# Mutating a Minibinder Against an Elongation Factor G-Binding Protein

The target is the elongation factor G-binding protein C-terminal treble-clef zinc-finger domain-containing protein from Actinomycetes.

Target sequence: MQPLDPRQVRASIVNSSRSRIATMTLPAPWPPDRLDERDYLGWIDPKAPLRAYVVLGEEIVAEPVGVELRLADSTGPARTTLCDWCRTDDGTSTARLVVARRAGPRGRAGDTVGQYVCGDLACWTRVRRPLKAHEKSVTGAPDLRVDDLRRRVLEFVDRVRAG

Starting binder sequence: SLVDHFLLFIRRVLREDRAEWRKILRMYKKVAKNLKYLDEFIKELEKMAEKYVKSPEDRKEFDRYFEEFKKEMYSR

Computed backbone of the complex, before any changes:
């Protein structure tokens, strides 16, 4: 992922208030490690453990766009539901329910979008694992796991923005 | 958006050529600021497609996105 500065990240959030964005704690150190391997920025606010953020850059969108997420308060074991973004089923993903308030008038009316996503917001690690022999295409079709991840995250963000 | 999905398709087609992708993205950003660059960008997309869109499946998907993109951009 190409670097974004902290001002670009704060300015990109479409579904939150100015006061919440001003209090958003960025990942430390900045920039995050392995940035060149990431399809998007994803982190849990270190000072607000049920608040998370995802920011899309030029790997996915022409202009940076980010969303604030609320993580469902989990009092039990993580669910075994597949992540809606990466759809990894090899046991390395533990999906959590995340909820985003819609941008604009629908969000002001309380409308939300929910999905199950990897609780670490690091789907980019899972779509790059080496394929097993039974997972490889017999016809030489390309491995589209990265492209599919990027498209599904964009589809989620589009639903939030359509608000 | 339609534009972001089209750019994501182009990104996939250009996955082996980062320089060409960055050129396309830079040209789009100029068009987004000033539509006088739109005709030049349309011609560049046609050149890119001739060189990089190889499979019949990708050509069909490109043609669909490209027609929708032209309709949206020329209506602005």

All structures and binding changes described here are computed by a predictive model, and none is measured at the bench.

## Mutant 1: Tyr28 and Lys29

The starting binder is the first baseline, and this mutant changes its tyrosine 28 to threonine and lysine 29 to leucine, both in helix 2. Tyr28 rests against the target's Ala62, while Lys29 only grazes the target's Glu58, Ala62 and Glu63.

The pair is computed to be unfavorable and is not kept. The model cannot place the mutant reliably. Threonine may be too short to cover Ala62, or the acidic loop may prefer lysine to leucine, but the two effects cannot be separated.

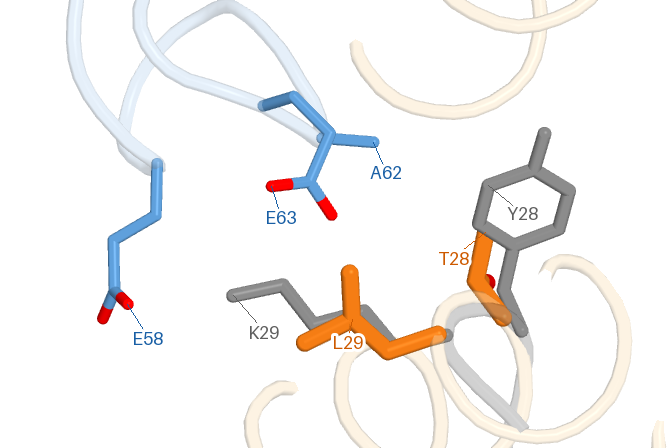
Tyrosine 28 to threonine and lysine 29 to leucine are overlaid on the baseline pose, with old side chains gray, new ones orange, and target Glu58, Ala62 and Glu63 blue. The close-ups each come from a single predicted structure, whose polar contacts are dashed; a bond that most other predictions lack is treated as absent in the text.

## Mutant 2: Leu8

The single mutation is leucine 8 to histidine, in binder helix 1. Leu8 lies against Arg150, Arg151 and Leu154 on a target helix.

Histidine is predicted to diminish binding sharply, so leucine stays. No dependable complex emerges. The target's leucine and the hydrocarbon stems of its arginines probably form a greasy surface that suits a polar ring poorly.

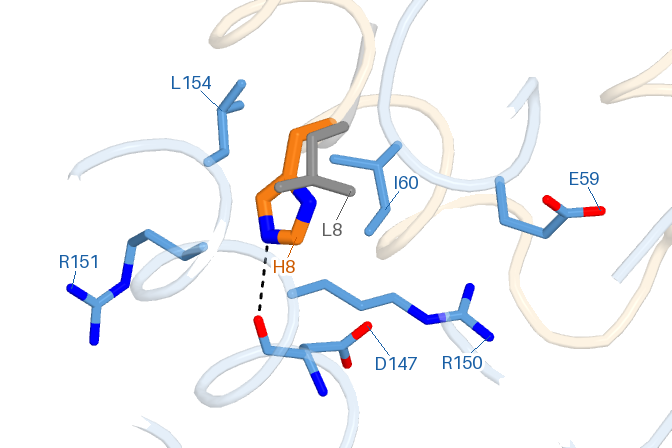
Leucine 8 to histidine is shown with target Ile60, Arg150, Arg151 and Leu154.

## Mutant 3: Glu20 and Glu68

This mutant converts glutamate 20 to lysine in helix 2 and glutamate 68 to arginine in helix 4. Neither glutamate touches the target consistently.

The result is far superior by the score and becomes the baseline. Lys20 and Arg68 also make no lasting contact, so contacts do not explain the gain. Altered charge interactions, within the binder or at long range with the target, are one possibility, and neither mutation can be credited alone.

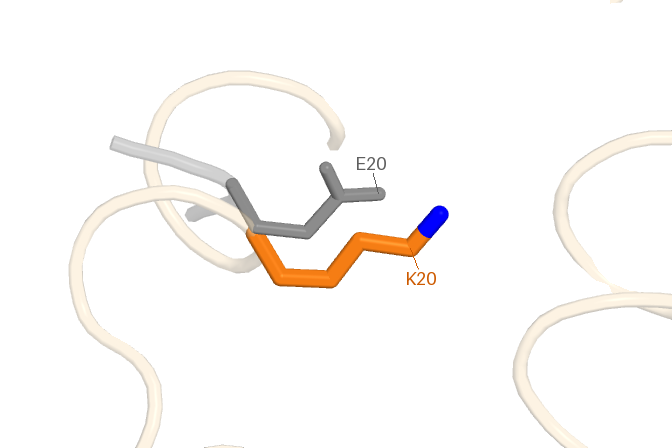
Glutamate 20 to lysine is shown, with no target residue near enough to draw.

## Mutant 4: Leu8 and Arg11

Helix 1 receives two mutations, leucine 8 to valine and arginine 11 to asparagine. Leu8 contacts the target's Arg150 and Arg151. Arg11 leans on the target's Glu59 and lies near the like charge of Arg150.

These changes are predicted to be very harmful, and the baseline stands. The binder's position becomes uncertain. Both replacements are shorter and less suited to a helix, so lost reach or a less stable helix could be responsible.

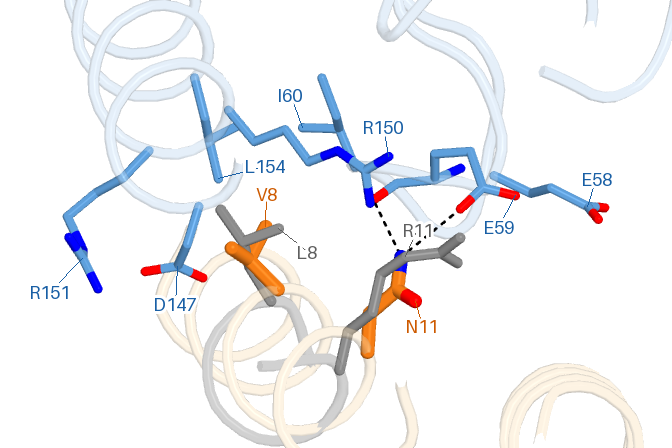
Leucine 8 to valine and arginine 11 to asparagine appear with target Glu59, Arg150, Arg151 and Leu154.

## Mutant 5: Asp4 and Arg12

Here the mutations are aspartate 4 to tyrosine and arginine 12 to histidine, both in helix 1. Asp4 sits against the target's Val61 and Leu154 and hydrogen-bonds to the backbone of its Ala62. Arg12 touches the target's Asp147.

By the score the mutant is far inferior, and it is dropped. Its placement is unresolved. A bulky tyrosine is unlikely to reproduce aspartate's backbone bond, and histidine, mostly uncharged, may be a poorer neighbor for Asp147.

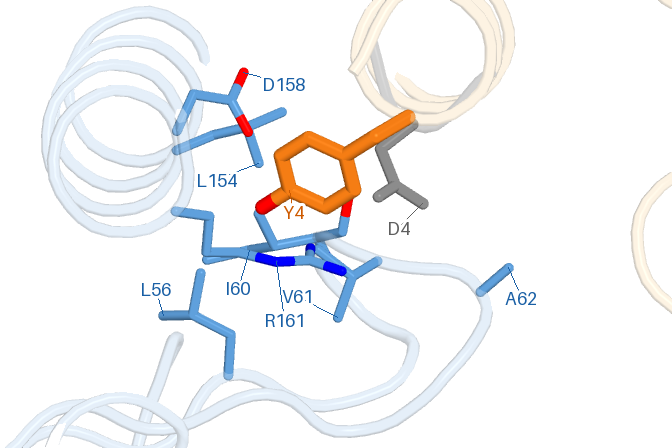
Aspartate 4 to tyrosine is overlaid on the baseline pose near target Val61, Ala62 and Leu154.

## Mutant 6: His5 and Arg12

Histidine 5 to leucine is combined with arginine 12 to lysine. In helix 1, His5 touches the target's Leu154 and hydrogen-bonds to its Asp158, while Arg12 meets its Asp147.

The combination is computed to be strongly unfavorable and is set aside. The model finds no convincing fit. Leucine's side chain cannot bond to Asp158, which is a plausible cause, although lysine may also be an imperfect substitute for arginine despite keeping the charge.

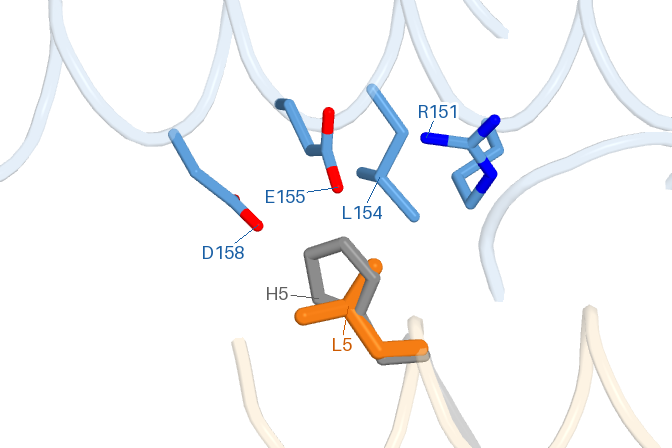
Histidine 5 to leucine is shown beside target Leu154, Glu155 and Asp158.

## Mutant 7: Leu25

The mutation is leucine 25 to histidine, in helix 2, where Leu25 lies against the target's Glu58.

Predicted binding diminishes greatly, and the baseline is retained. There is no reliable arrangement from which to read new contacts. The position may need a nonpolar side chain against the carbon portion of Glu58.

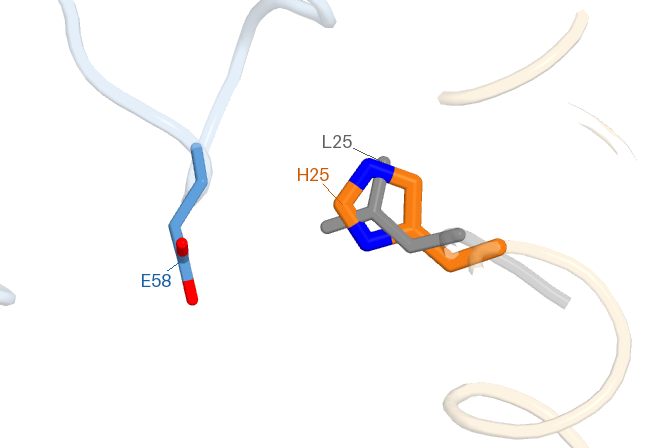
Leucine 25 to histidine is shown next to target Glu58.

## Mutant 8: Arg18 and Lys30

Two charges in helix 2 are reversed, arginine 18 to glutamate and lysine 30 to glutamate. Neither original residue has a persistent target contact.

Together they are predicted to boost binding, and both join Lys20 and Arg68 in the baseline. The glutamates form no regular contacts either, leaving the gain unexplained. They cancel the net charge added in mutant 3, which suggests that the placement of charges matters more than their sum.

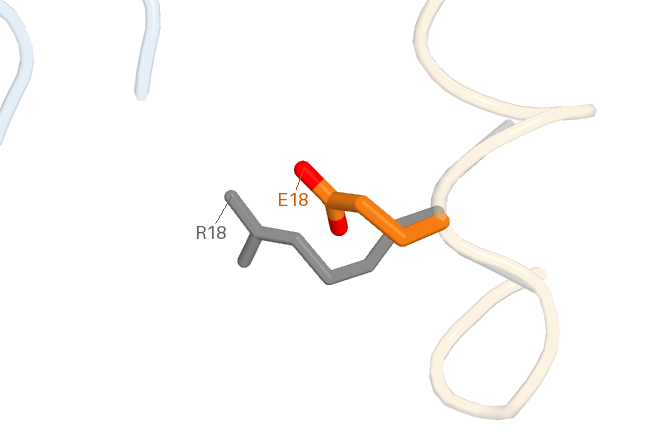
Arginine 18 to glutamate is shown, with no target residue within drawing range.

## Mutant 9: Leu7 and Arg12

This mutant changes leucine 7 to phenylalanine and arginine 12 to histidine in helix 1. Leu7 just brushes the target's Ala62, and Arg12 now lies against its Leu144 as well as Asp147.

The pair is far inferior by the score and is discarded. Its binding geometry is uncertain. Histidine 12 also appears in mutant 5, which casts suspicion on it, but crowding by the larger phenylalanine remains possible.

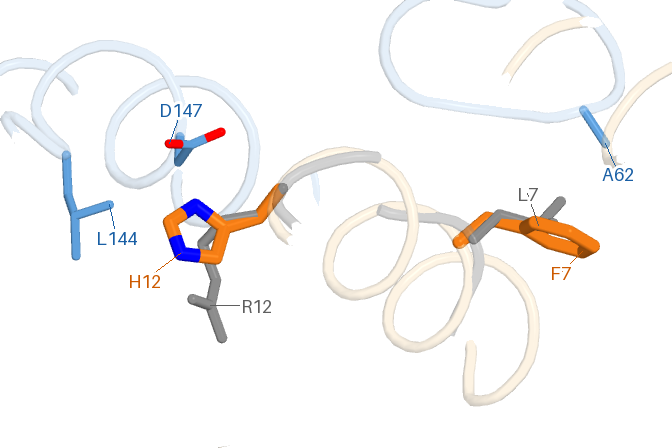
Leucine 7 to phenylalanine and arginine 12 to histidine are overlaid on the baseline pose with target Ala62, Leu144 and Asp147.

## Mutant 10: Arg11 and Lys29

Arginine 11 to histidine accompanies lysine 29 to glutamine. Arg11 contacts the target's Glu59, and in this baseline Lys29 forms a salt bridge with its Glu58.

The model predicts that the changes are very harmful, so neither is adopted. It gives no trustworthy complex. Removing two positive charges beside an acidic loop is a likely cause, though the share of each is unknown.

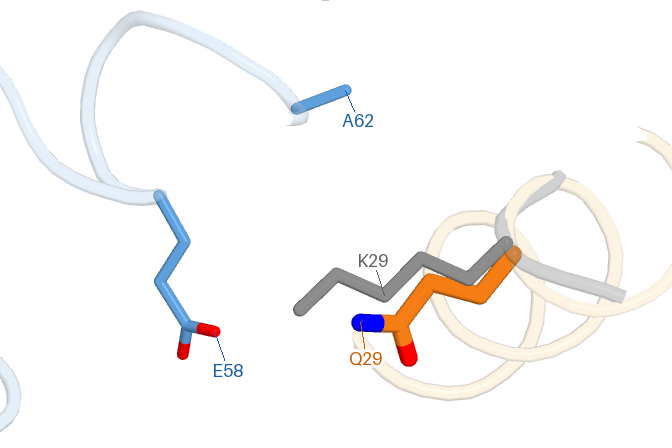
Lysine 29 to glutamine is overlaid on the baseline pose near target Glu58 and Ala62.

## Mutant 11: Asp4 and Arg11

The mutations are aspartate 4 to lysine and arginine 11 to lysine. Asp4 bonds to the target's Ala62 backbone beside Val61 and Leu154, and Arg11 rests on the target's Glu59.

This pair is computed to be highly unfavorable, leaving the baseline unchanged. The binder docks differently, with neither lysine holding a target contact. Lysine's side chain cannot accept a hydrogen bond as aspartate's does, so an anchor at position 4 may be lost, although position 11 could contribute.

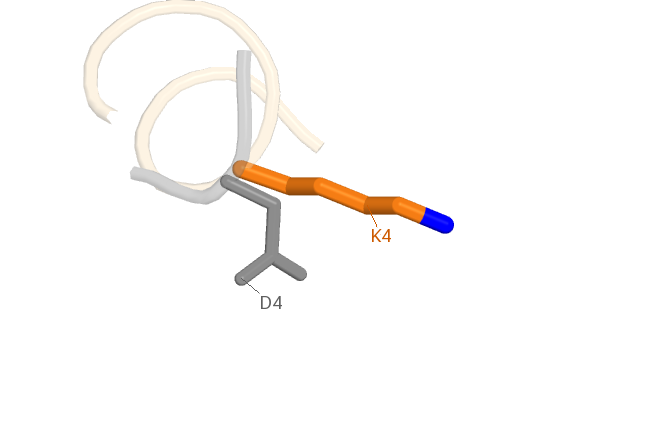
Aspartate 4 to lysine is shown with the baseline binder superimposed on the mutant pose and no target residue close enough to draw.

## Mutant 12: Arg15

A binder loop carries the mutation arginine 15 to valine. Arg15 touches the target's Pro142.

The change is predicted to be harmless but of no clear benefit, so arginine remains. Val15 makes no consistent target contact, which suggests that the contact with Pro142 contributes little.

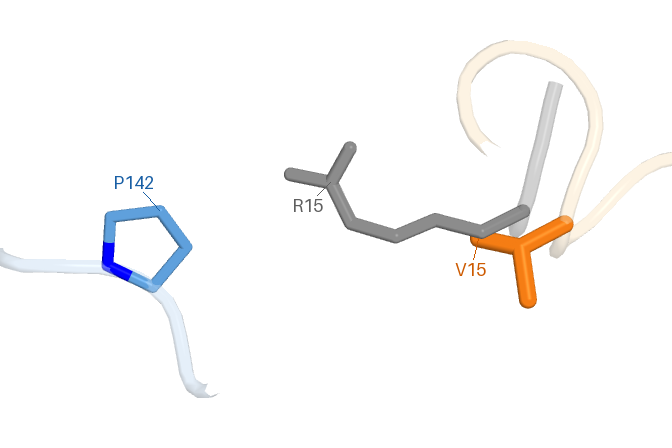
Arginine 15 to valine is shown with target Pro142.

## Mutant 13: Arg11 and Arg12

Two neighbors change, arginine 11 to glutamine and arginine 12 to asparagine. Arg11 lies against the target's Glu59 and near its Arg150, while Arg12 contacts its Leu144 and Asp147.

The mutant is predicted to diminish binding severely and is not carried forward. The binder shifts, Gln11 hydrogen-bonds to Arg150, and Asn12 touches Asp147 but not Leu144. Trading a like-charge pairing for a hydrogen bond looks attractive, but it apparently does not offset the lost contacts and the lost charge near Glu59 and Asp147.

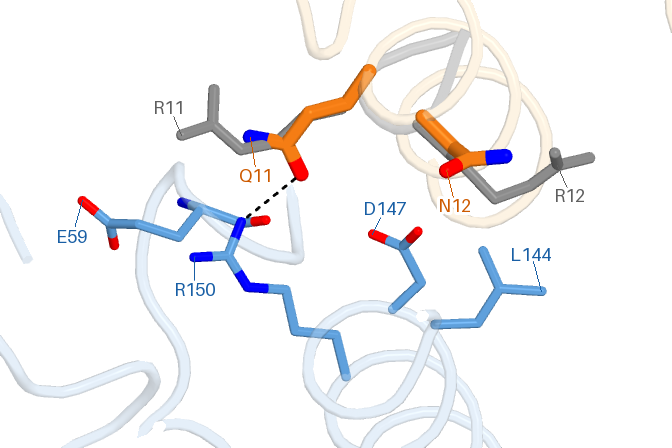
Arginine 11 to glutamine and arginine 12 to asparagine appear with target Glu59, Leu144, Asp147 and Arg150.

## Mutant 14: Leu25

This mutant changes leucine 25 to phenylalanine. The leucine's contact is still the target's Glu58.

Phenylalanine is predicted to be helpful and enters the baseline. It touches the target's Ala62 as well as Glu58. Nearby, the binder's Lys29 exchanges its salt bridge to Glu58 for one to target Glu63 and gains a hydrogen bond to the Ala62 backbone. A larger nonpolar ring probably covers this loop better, and the contrast with histidine in mutant 7 suggests that a ring alone is not enough.

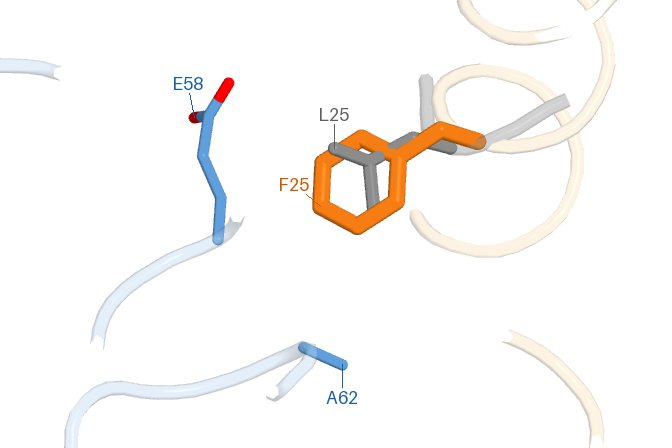
Leucine 25 to phenylalanine is shown beside target Glu58 and Ala62.

## Mutant 15: His5 and Leu8

Histidine 5 to asparagine is paired with leucine 8 to phenylalanine. His5 touches the target's Leu154 and bonds to its Asp158, while Leu8 now nestles among its Ile60, Arg150 and Leu154.

The outcome is far inferior by the score, and both original residues stay. The model cannot settle on a placement. Phenylalanine may be too large for this site, and asparagine may fail to match histidine's reach.

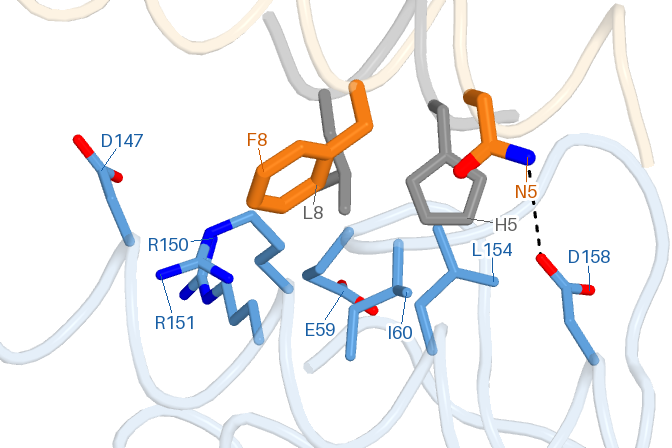
Histidine 5 to asparagine and leucine 8 to phenylalanine appear with target Ile60, Arg150, Leu154 and Asp158.

## Mutant 16: His5 and Phe25

The mutations are histidine 5 to methionine and phenylalanine 25 to glutamate. His5 engages the target's Leu154 and Asp158, and Phe25 covers its Glu58 and Ala62.

They are computed to be very unfavorable and are not retained. No credible docking results. Methionine lacks histidine's hydrogen-bond donor, and glutamate would put a negative charge beside Glu58, so either could account for the loss.

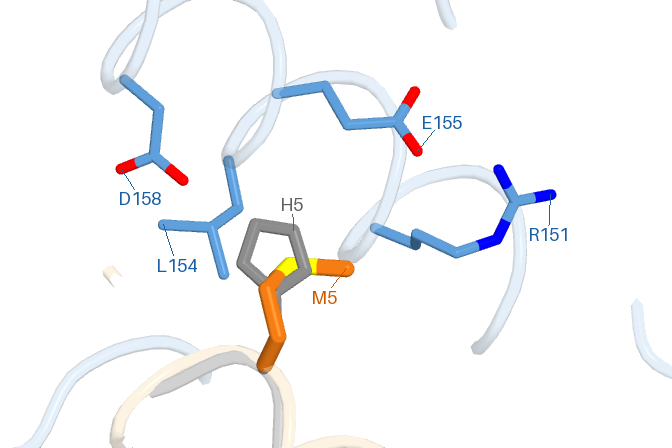
Histidine 5 to methionine is overlaid on the baseline pose near target Leu154, Glu155 and Asp158.

## Mutant 17: Asp4 and Arg11

This mutant converts aspartate 4 to valine and arginine 11 to histidine. Asp4 contacts the target's Val61 and Leu154 and bonds to its Ala62 backbone, while Arg11 sits near its Arg150.

The pair is predicted to be severely harmful, and the baseline holds. The binder takes up another position, where neither new residue stays in contact with the target. As with tyrosine and lysine at position 4, loss of the backbone bond is a reasonable explanation, but a second mutation again prevents a firm assignment.

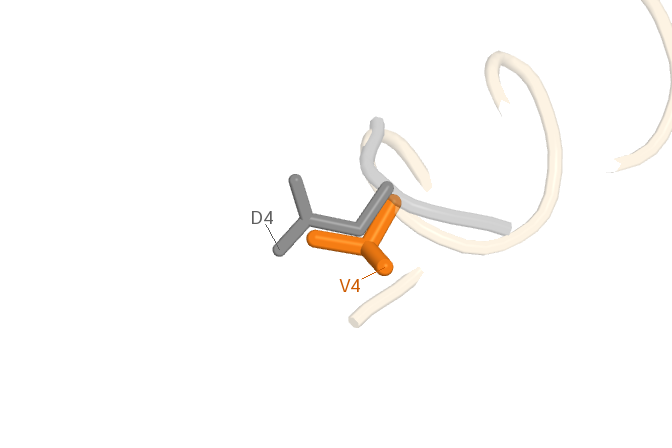
Aspartate 4 to valine is shown with the baseline binder superimposed on the mutant pose and no target residue near enough to draw.

## What the predictions favor

The best design is mutant 14, which is far superior to the starting binder by the score and has a confidently modelled interface. It carries Glu18, Lys20, Phe25, Glu30 and Arg68.

Final binder sequence: SLVDHFLLFIRRVLREDEAKWRKIFRMYKEVAKNLKYLDEFIKELEKMAEKYVKSPEDRKEFDRYFERFKKEMYSR

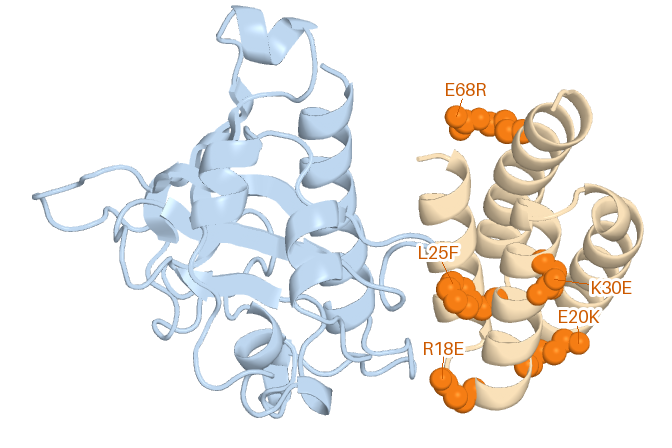
The final complex is shown with the target pale blue, the binder pale orange, and side chains that differ from the start as orange spheres.

The predictions favor a binder whose helix 1 lies along the target helix spanning Asp147 to Asp158, with the backbone of binder Ser1 bonding to Asp158. The clearest preference in helix 1 is a medium-sized nonpolar residue, leucine, at position 8, against target Ile60, Arg150 and Leu154. Around it, the favored binder keeps Asp4 to bond with the target's Ala62 backbone, His5 to bond with its Asp158, Arg11 near its Arg150, and Arg12 to reach its Leu144 and Asp147. The evidence for these four comes only from double mutants.

Against the target's acidic loop from Glu58 to Glu63, the predictions favor a large nonpolar ring at binder position 25 and, less certainly, tyrosine at 28 and a positive lysine at 29. Binder Arg15 appears replaceable, while the paired charge reversals outside the contact surface are predicted to help for reasons that remain unclear.

The changes to avoid, by these predictions, are histidine at binder position 8 or 25 and combinations that remove the hydrogen bonds at 4 and 5, resize Leu8, shorten the arginines at 11 and 12, or place an acid at 25.